Client: What surface of the target does this nanobody cover?

Consultant: It covers a glutamate-rich patch of strands and adjoining loop on a CENP-V/GFA domain-containing protein from Gammaproteobacteria. All the structures and binding effects we discuss are computed, not measured.

Client: Here is the target: MQTTTGTSPGGNCLCGSCLCGAVTVEIQLPQPASAYAPRRCDCDFCTSRNLQYLSDAKGQLQIHSSRPLQRLRQGSAQAEFLACSQCQTIVAVCYREAEICVGAVNASLLKPGSPFAEAVTVQPRLLAADTKTERWKQLWTPLVVEEGE

And the starting nanobody: QVQLVESGGGLVQAGGSLRLSCAASRRVSDLGAMAWFRQAPGKEREFVAKIRAFRGRTTYGDSVKGRFTISRDNAEYLVYLQMDSLKPEDTAVYYCAARSRSNTSYSNDGMNYWGQGTQVTVSS

Computed backbone of the complex, before any changes:
């Protein structure tokens, strides 16, 4: 009999919520917050919302909402922005393909115990569509969304 | 495309213990969650326990809380259900289940893959 429970990886679990609290996010990271530089897209949609993205392919990301989330698309429309249907806060961007669900969380919603590394600006719109989806599958965090009806 | 095979069922006296195992073709972390359900003759399927990929968090049905423990092995291909202080009411076919990571259901019943089941009989 296996008596050891699969212990939660001891690492860093960061929590946050949308502005109104109806949507919660949790991300388990294999490294401390200081090892991560959130990524900031310089497009108008992301800059107007101060969106910063954080992910680790070896981590785990959980989003919980008692109500359906709002889903928005931008650019090539291959990924979805997940938003609270009440306060419109963008909590994450996600990509789903068959059995795959990966995402990058809005780091501005997280409360790390120590500061993240300085954010870096990225321009994903300059990449070809196939290149973007393969990069997301490699860089983004395995994601579970639990949402109500 | 996900195979789940239960084992460890059998006959046990009331007050006894039994451990069920579920061998999965995918890791819990790749599936998002795995769970146990049970169904007694003439009754609806009942949620028993769930273990999530996220931090190994567990959820239990009210009727088994405090008596049953769900766990996984380090490789995450095996999920166990340790059943202690068994009662005749626990007699049922026990099913291993797993979700798809693309499934967004809030409900504990939001499972996409199911095993064939293993019989547990608790004698009074």
């Amino acid at each position: 009999m296996q008596t050891t429970t699969g212990t939660s990886p001891g690492g860093n679990c960061l929590c946050g919520s949308c502005l109104c609290g109806a949507v919660t996010v949790e991300i388990q990271l294999p490294q401390p917050a200081s090892a991560y530089a959130p990524r900031r897209c310089d497009c108008d949609f992301c800059t107007s919302r101060n969106l910063q993205y954080l992910s680790d392919a070896k981590g785990q990301l959980q989003i919980h909402s008692s109500r359906p989330l709002q889903r928005l698309r931008q650019g090539s429309a291959q990924a979805e922005f997940l938003a609270c249907s009440q306060c419109q806060t963008i909590v994450a961007v996600c990509y789903r393909e068959a059995e795959i669900c990966v995402g990058a969380v809005n780091a501005s919603l997280l409360k790390p115990g120590s500061p993240f590394a300085e954010a870096v600006t990225v321009q994903p719109r300059l990449l070809a569509a196939d290149t973007k989806t393969e990069r997301w599958k490699q860089l983004w965090t395995p994601l579970v969304v639990e949402e109500g009806e | 495309q996900v195979q789940l095979v239960e084992s460890g069922g059998g006959l046990v006296q009331a007050g006894g213990s039994l451990r069920l195992s579920c061998a999965a073709s995918r890791r819990v972390s790749d599936l998002g969650a795995m769970a146990w359900f049970r169904q007694a003759p003439g009754k609806e399927r009942e949620f028993v326990a769930k273990i999530r990929a996220f931090r190994g968090r567990t959820t239990y049905g009210d009727s088994v809380k405090g008596r049953f423990t769900i766990s996984r092995d380090n490789a995450e291909y095996l999920v166990y259900l340790q059943m202690d202080s068994l009662k005749p009411e626990d007699t049922a076919v026990y099913y291993c289940a797993a979700r798809s990571r693309s499934n967004t259901s809030y409900s504990n019943d939001g499972m996409n893959y199911w095993g064939q089941g293993t019989q547990v009989t608790v004698s009074s």

Numbering runs sequentially along each chain. How do they meet?

Consultant: The binder's CDR2 loop lies against target Cys13, Glu26, Gln60 and Gln62. CDR3 reaches target Glu99 and the strand from Pro142 to Glu147. Both loops form salt bridges with target Glu146.

Client: The first round is R101I, in CDR3. What does it do?

Consultant: Binder Arg101 rests against target Cys101, Pro142 and Leu143, hydrogen-bonding to the Leu143 backbone. With isoleucine, predicted affinity decreases sharply. No reliable bound arrangement emerges, perhaps because a short hydrocarbon side chain cannot supply that bond.

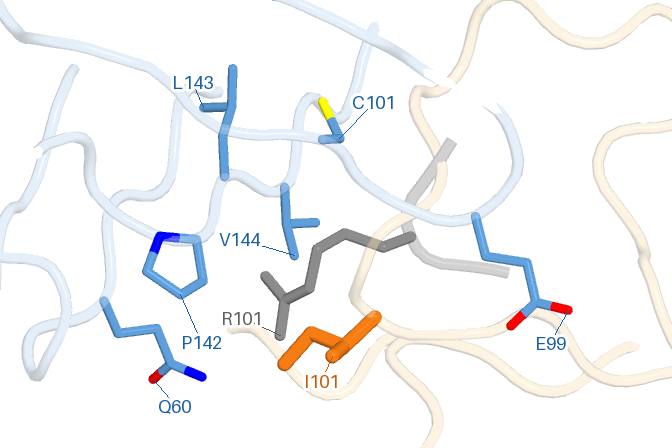
R101I near target Cys101, Pro142 and Leu143, with the old side chain gray, the new one orange and target residues blue. Here and below, any dashes link polar atoms that lie close in one sampled model; the description keeps to bonds found in a majority of the models.

Client: What about R52K, in CDR2?

Consultant: Binder Arg52 forms a salt bridge with target Glu146. Lysine is predicted to impair binding severely, leaving the nanobody's placement uncertain. Conserving the charge evidently does not guarantee the same fit.

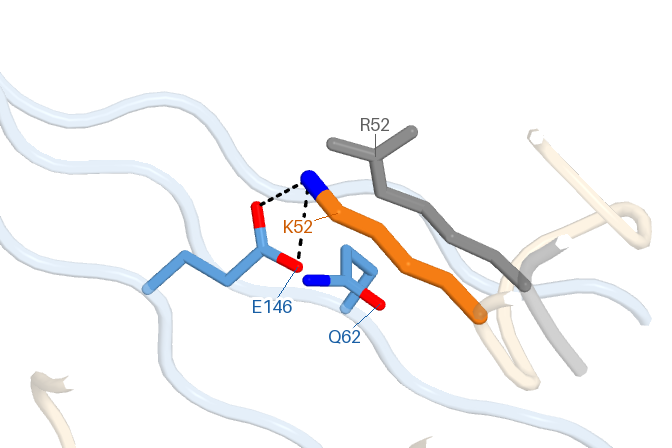
R52K beside target Gln62 and Glu146.

Client: And G32A, in CDR1?

Consultant: Binder Gly32 only grazes target Val144. The mutation is expected to enhance affinity and is kept. Alanine sits against the valine, its methyl group probably filling a small hydrophobic gap.

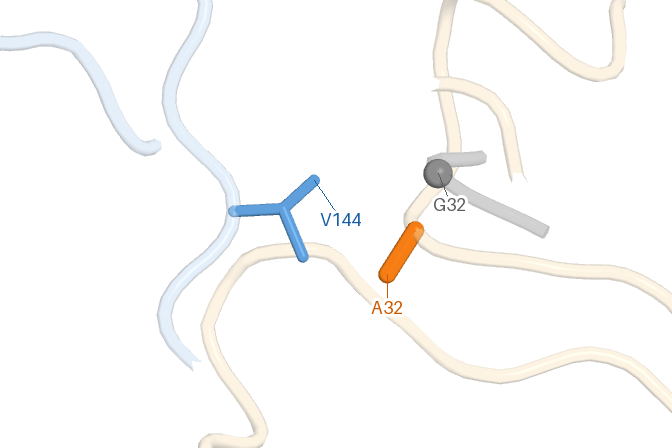
G32A beside target Val144.

Client: Next comes Y106G+G110A, both in CDR3.

Consultant: Binder Tyr106 contacts target His64, Glu147 and Gly148, with a hydrogen bond to His64 and a backbone-to-backbone one to Glu147. Binder Gly110 has no lasting contact. Predicted affinity increases, so both mutations join the best design so far.

Gly106 retains only the backbone bond, Ala110 gains no steady partner, and binder Ala53 loses a backbone bond to target Gln60. The ring seems dispensable, but these contacts don't explain the gain, and neither mutation can be credited alone.

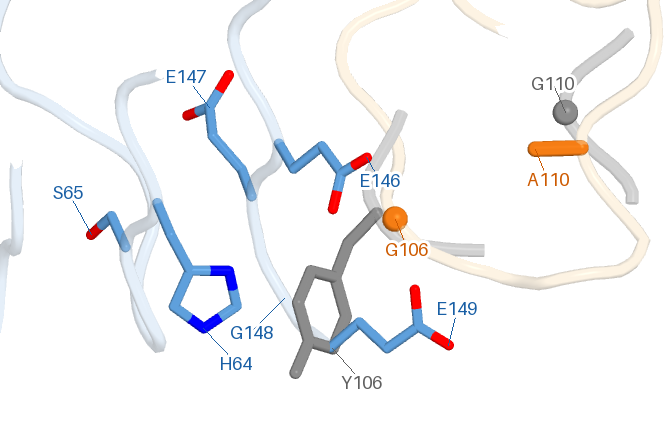
Y106G+G110A with target His64, Glu147 and Gly148.

Client: How does S102A, in the same loop, fare?

Consultant: Binder Ser102 now just brushes target Arg96. In this design, alanine is predicted to be strongly deleterious and is dropped. It leans on target Glu99, while binder Asn108 gains contacts with target Glu146 and Glu147. However, binder Arg99 loses its salt bridge to Glu146, and binder Thr104 its hydrogen bonds to Glu147. CDR3 appears to rearrange at the expense of valuable polar contacts.

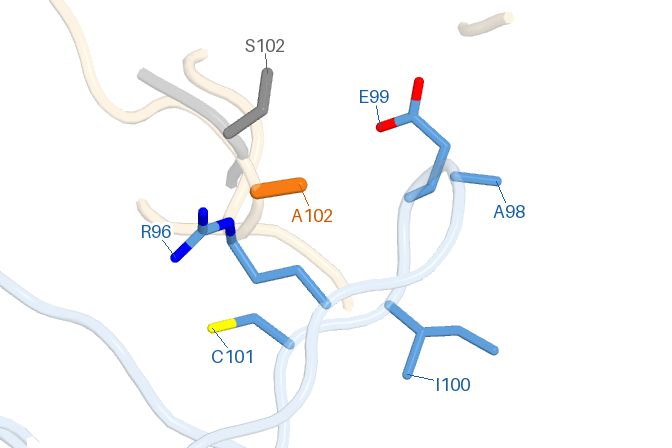
S102A near target Arg96, Ala98 and Glu99.

Client: Back in CDR2, what about R52S?

Consultant: Binder Arg52 still pairs with target Glu146. Serine is predicted to improve binding and carries forward, though it merely skims target Gln62. That salt bridge therefore seems unnecessary. A small residue may relieve crowding, whereas lysine might keep much of arginine's bulk without its bonding geometry.

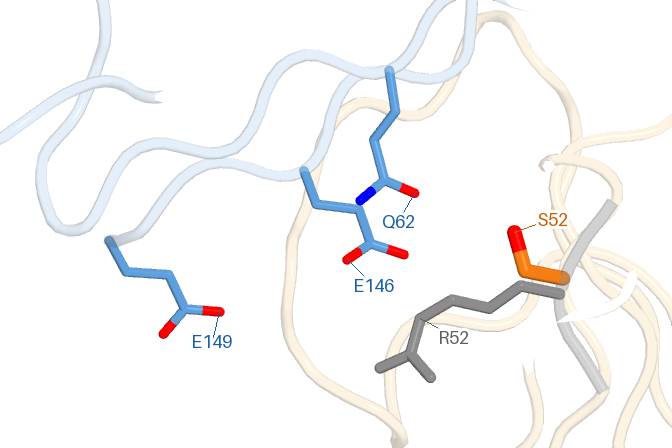
R52S with target Gln62, Glu146 and Glu149.

Client: What happens with S107G+Y113K, in CDR3?

Consultant: Binder Ser107 has no consistent partner, while Tyr113 hydrogen-bonds to target Glu99. The pair is expected to hurt badly, and no dependable complex is modelled. Losing the tyrosine, loosening the loop with glycine, or both could be responsible.

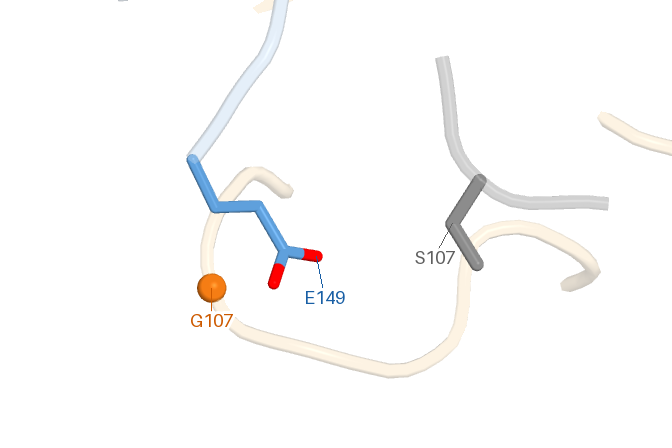
S107G near target Glu149, with the variant overlaid on the earlier design's pose.

Client: And R101V?

Consultant: Binder Arg101 still donates its hydrogen bond to the backbone of target Leu143. Valine is expected to reduce affinity greatly. It settles against target Ile100 and Cys101, while binder Phe54 loses target Leu61 and binder Arg55 loses target Gln28. Together with the isoleucine result, this suggests that hydrophobic contact cannot replace arginine's reach and polar tip.

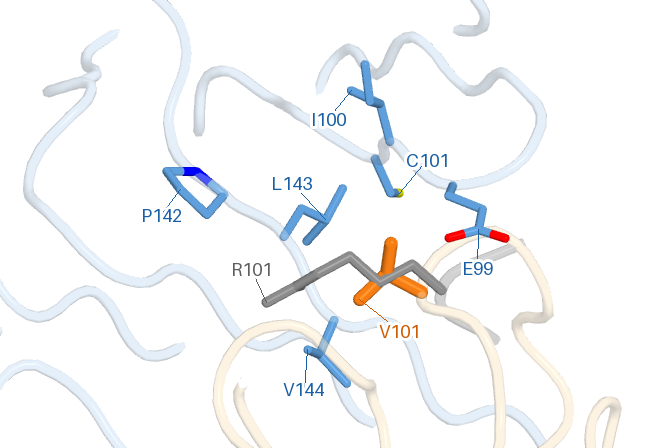
R101V among target Ile100, Cys101 and Leu143.

Client: The next round spans CDR2 and CDR3 with R55H+G106N.

Consultant: Binder Arg55 touches target Cys13 and Gln28, hydrogen-bonding to Gln28 and, through its backbone, to Gln60. Binder Gly106 has its backbone bond to target Glu147. Predicted affinity decreases steeply, with no trustworthy binding mode. Histidine may be too short, or asparagine may distort the loop, but their effects cannot be separated.

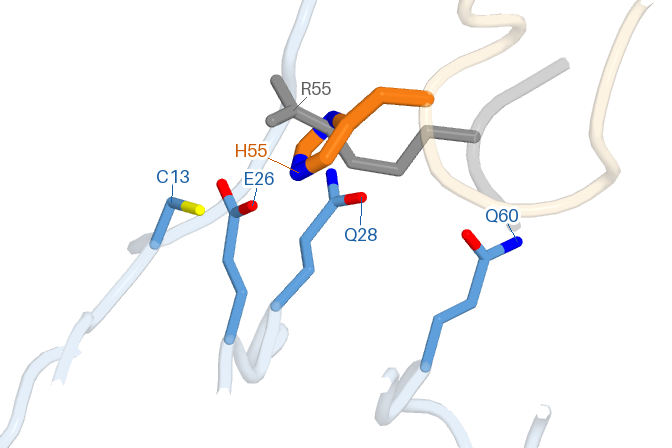
R55H with target Cys13, Gln28 and Gln60.

Client: What does S100H do in CDR3?

Consultant: Binder Ser100 hydrogen-bonds to target Glu99. Histidine is predicted to impair binding, though less drastically than the previous pair. It lies against Glu99 without that bond. Binder Arg101 gains a backbone bond to Glu99, and binder Ser102 contacts target Arg96 and Glu99, but binder Arg55 loses its hold on target Gln28 and Gln60. The bulkier ring may shift the nanobody at CDR2's expense.

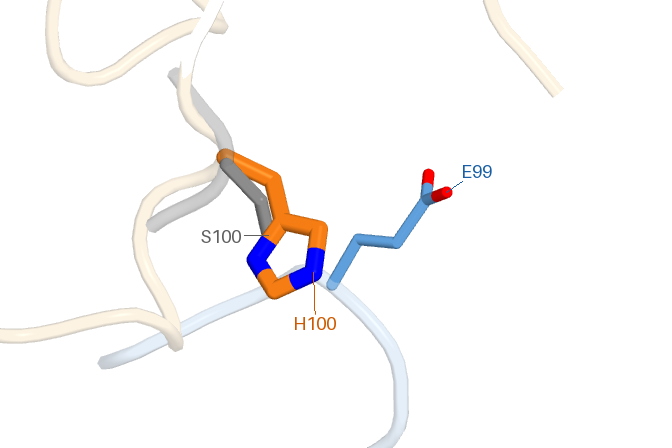
S100H beside target Glu99.

Client: And R57Q, in CDR2?

Consultant: Binder Arg57 makes a salt bridge with target Glu26. Glutamine is predicted to be highly deleterious, and the complex becomes ill-defined. Being shorter and neutral, it presumably cannot replace that charge pairing.

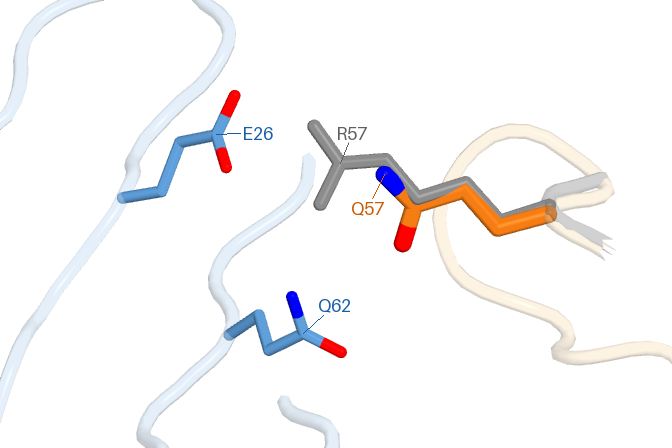
R57Q near target Glu26 and Gln62.

Client: How about F54L, in the same loop?

Consultant: Binder Phe54 spreads across target Glu26, Gln60, Leu61 and Gln62. Leucine is expected to reduce affinity markedly, with no convincing placement. It is hydrophobic too, so the ring's broad, flat shape probably matters.

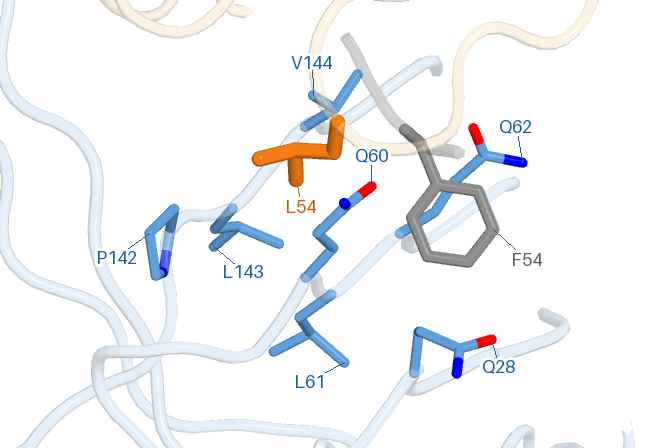
F54L overlaid on the earlier design's pose, near target Gln60, Leu61 and Gln62.

Client: And F54K?

Consultant: This replaces the same ring on the same patch. Predicted affinity decreases heavily, and the bound orientation is again unclear. A flexible, charged chain likely covers these strands poorly, even with target Glu26 nearby.

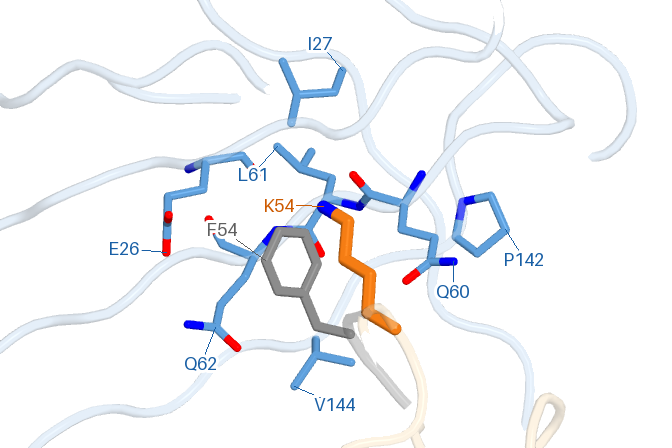
F54K overlaid on the earlier design's pose, near target Glu26, Gln60 and Gln62.

Client: What about A53N+F54R?

Consultant: Binder Ala53 lightly touches target Gln60 and Val144, and Phe54 has the contacts just described. The combination is predicted to impair binding severely and yields no reliable complex. That fits a need for the ring, although asparagine may contribute.

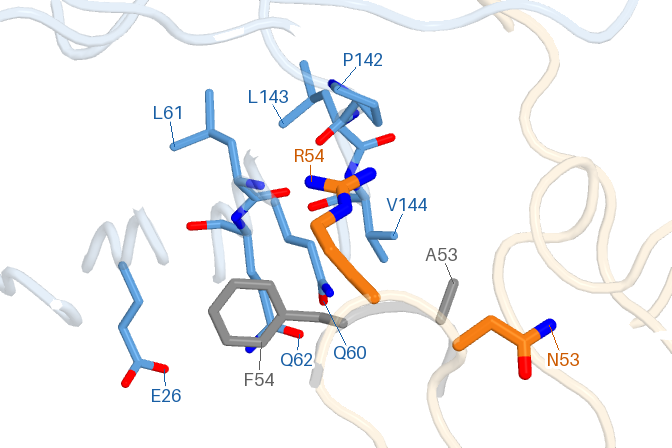
A53N+F54R overlaid on the earlier design's pose, near target Glu26, Gln60 and Val144.

Client: What does S102A do now, with R52S in place?

Consultant: In the best design so far, binder Ser102 hydrogen-bonds through its backbone to target Arg96. This time alanine is expected to help, and it is kept. The backbone bond survives, as it needs no hydroxyl. The contacts don't explain the gain, but only R52S distinguishes the two attempts, so it may alter how CDR3 sits.

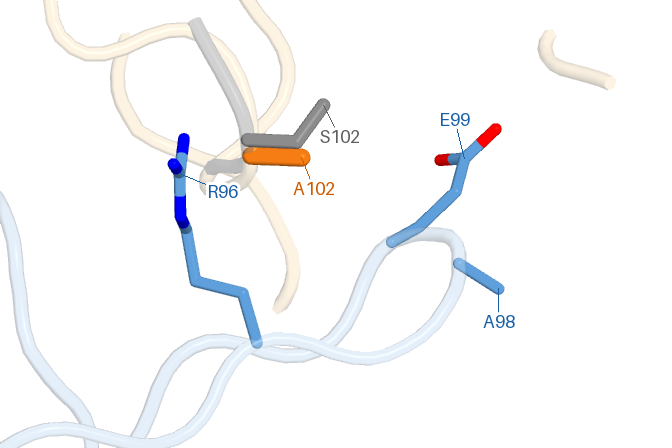
S102A with target Arg96, Ala98 and Glu99.

Client: Which design is best overall?

Consultant: The one carrying G32A+R52S+S102A+Y106G+G110A. Its predicted affinity is far above the starting design's, and its interface is modelled with confidence.

Its sequence is: QVQLVESGGGLVQAGGSLRLSCAASRRVSDLAAMAWFRQAPGKEREFVAKISAFRGRTTYGDSVKGRFTISRDNAEYLVYLQMDSLKPEDTAVYYCAARSRANTSGSNDAMNYWGQGTQVTVSS

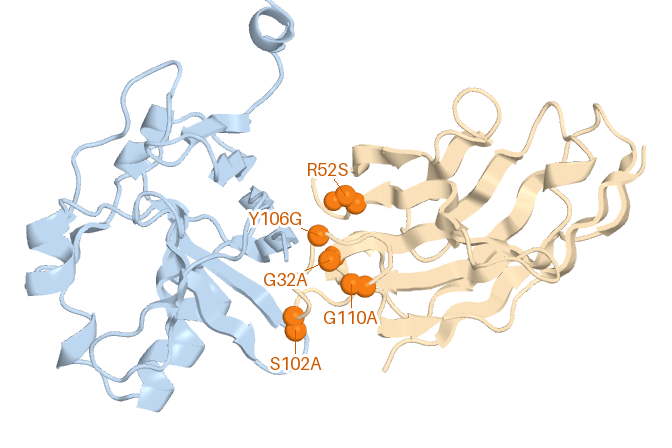
The whole final complex, with the target pale blue, the binder pale orange and side chains that differ from the start as orange spheres.

Client: So what does this target want from a binder?

Consultant: The predictions favor positive side chains facing its glutamates. In the final model, binder Arg57 pairs with target Glu26, binder Arg26 with target Glu99, and binder Lys50 and Arg99 with target Glu146. They also favor an aromatic ring at binder position 54, over target Gln60 to Gln62, and arginine at 101, reaching the target's Leu143 backbone.

Hydrogen bonds complete the interface, from binder Arg55 to target Gln28 and Gln60, binder Thr104 and Gly106 to target Glu147, and binder Tyr113 to target Glu99.

Elsewhere on the binder, small residues are favored: alanine at 32, serine at 52, glycine at 106 together with alanine at 110, and alanine at 102 once Ser52 is present. The predictions argue against replacing binder Phe54, Arg57 or Arg101, and against lysine at 52 or histidine at 100. They also lean toward keeping binder Arg55 and Tyr113, though that evidence comes only from paired mutations.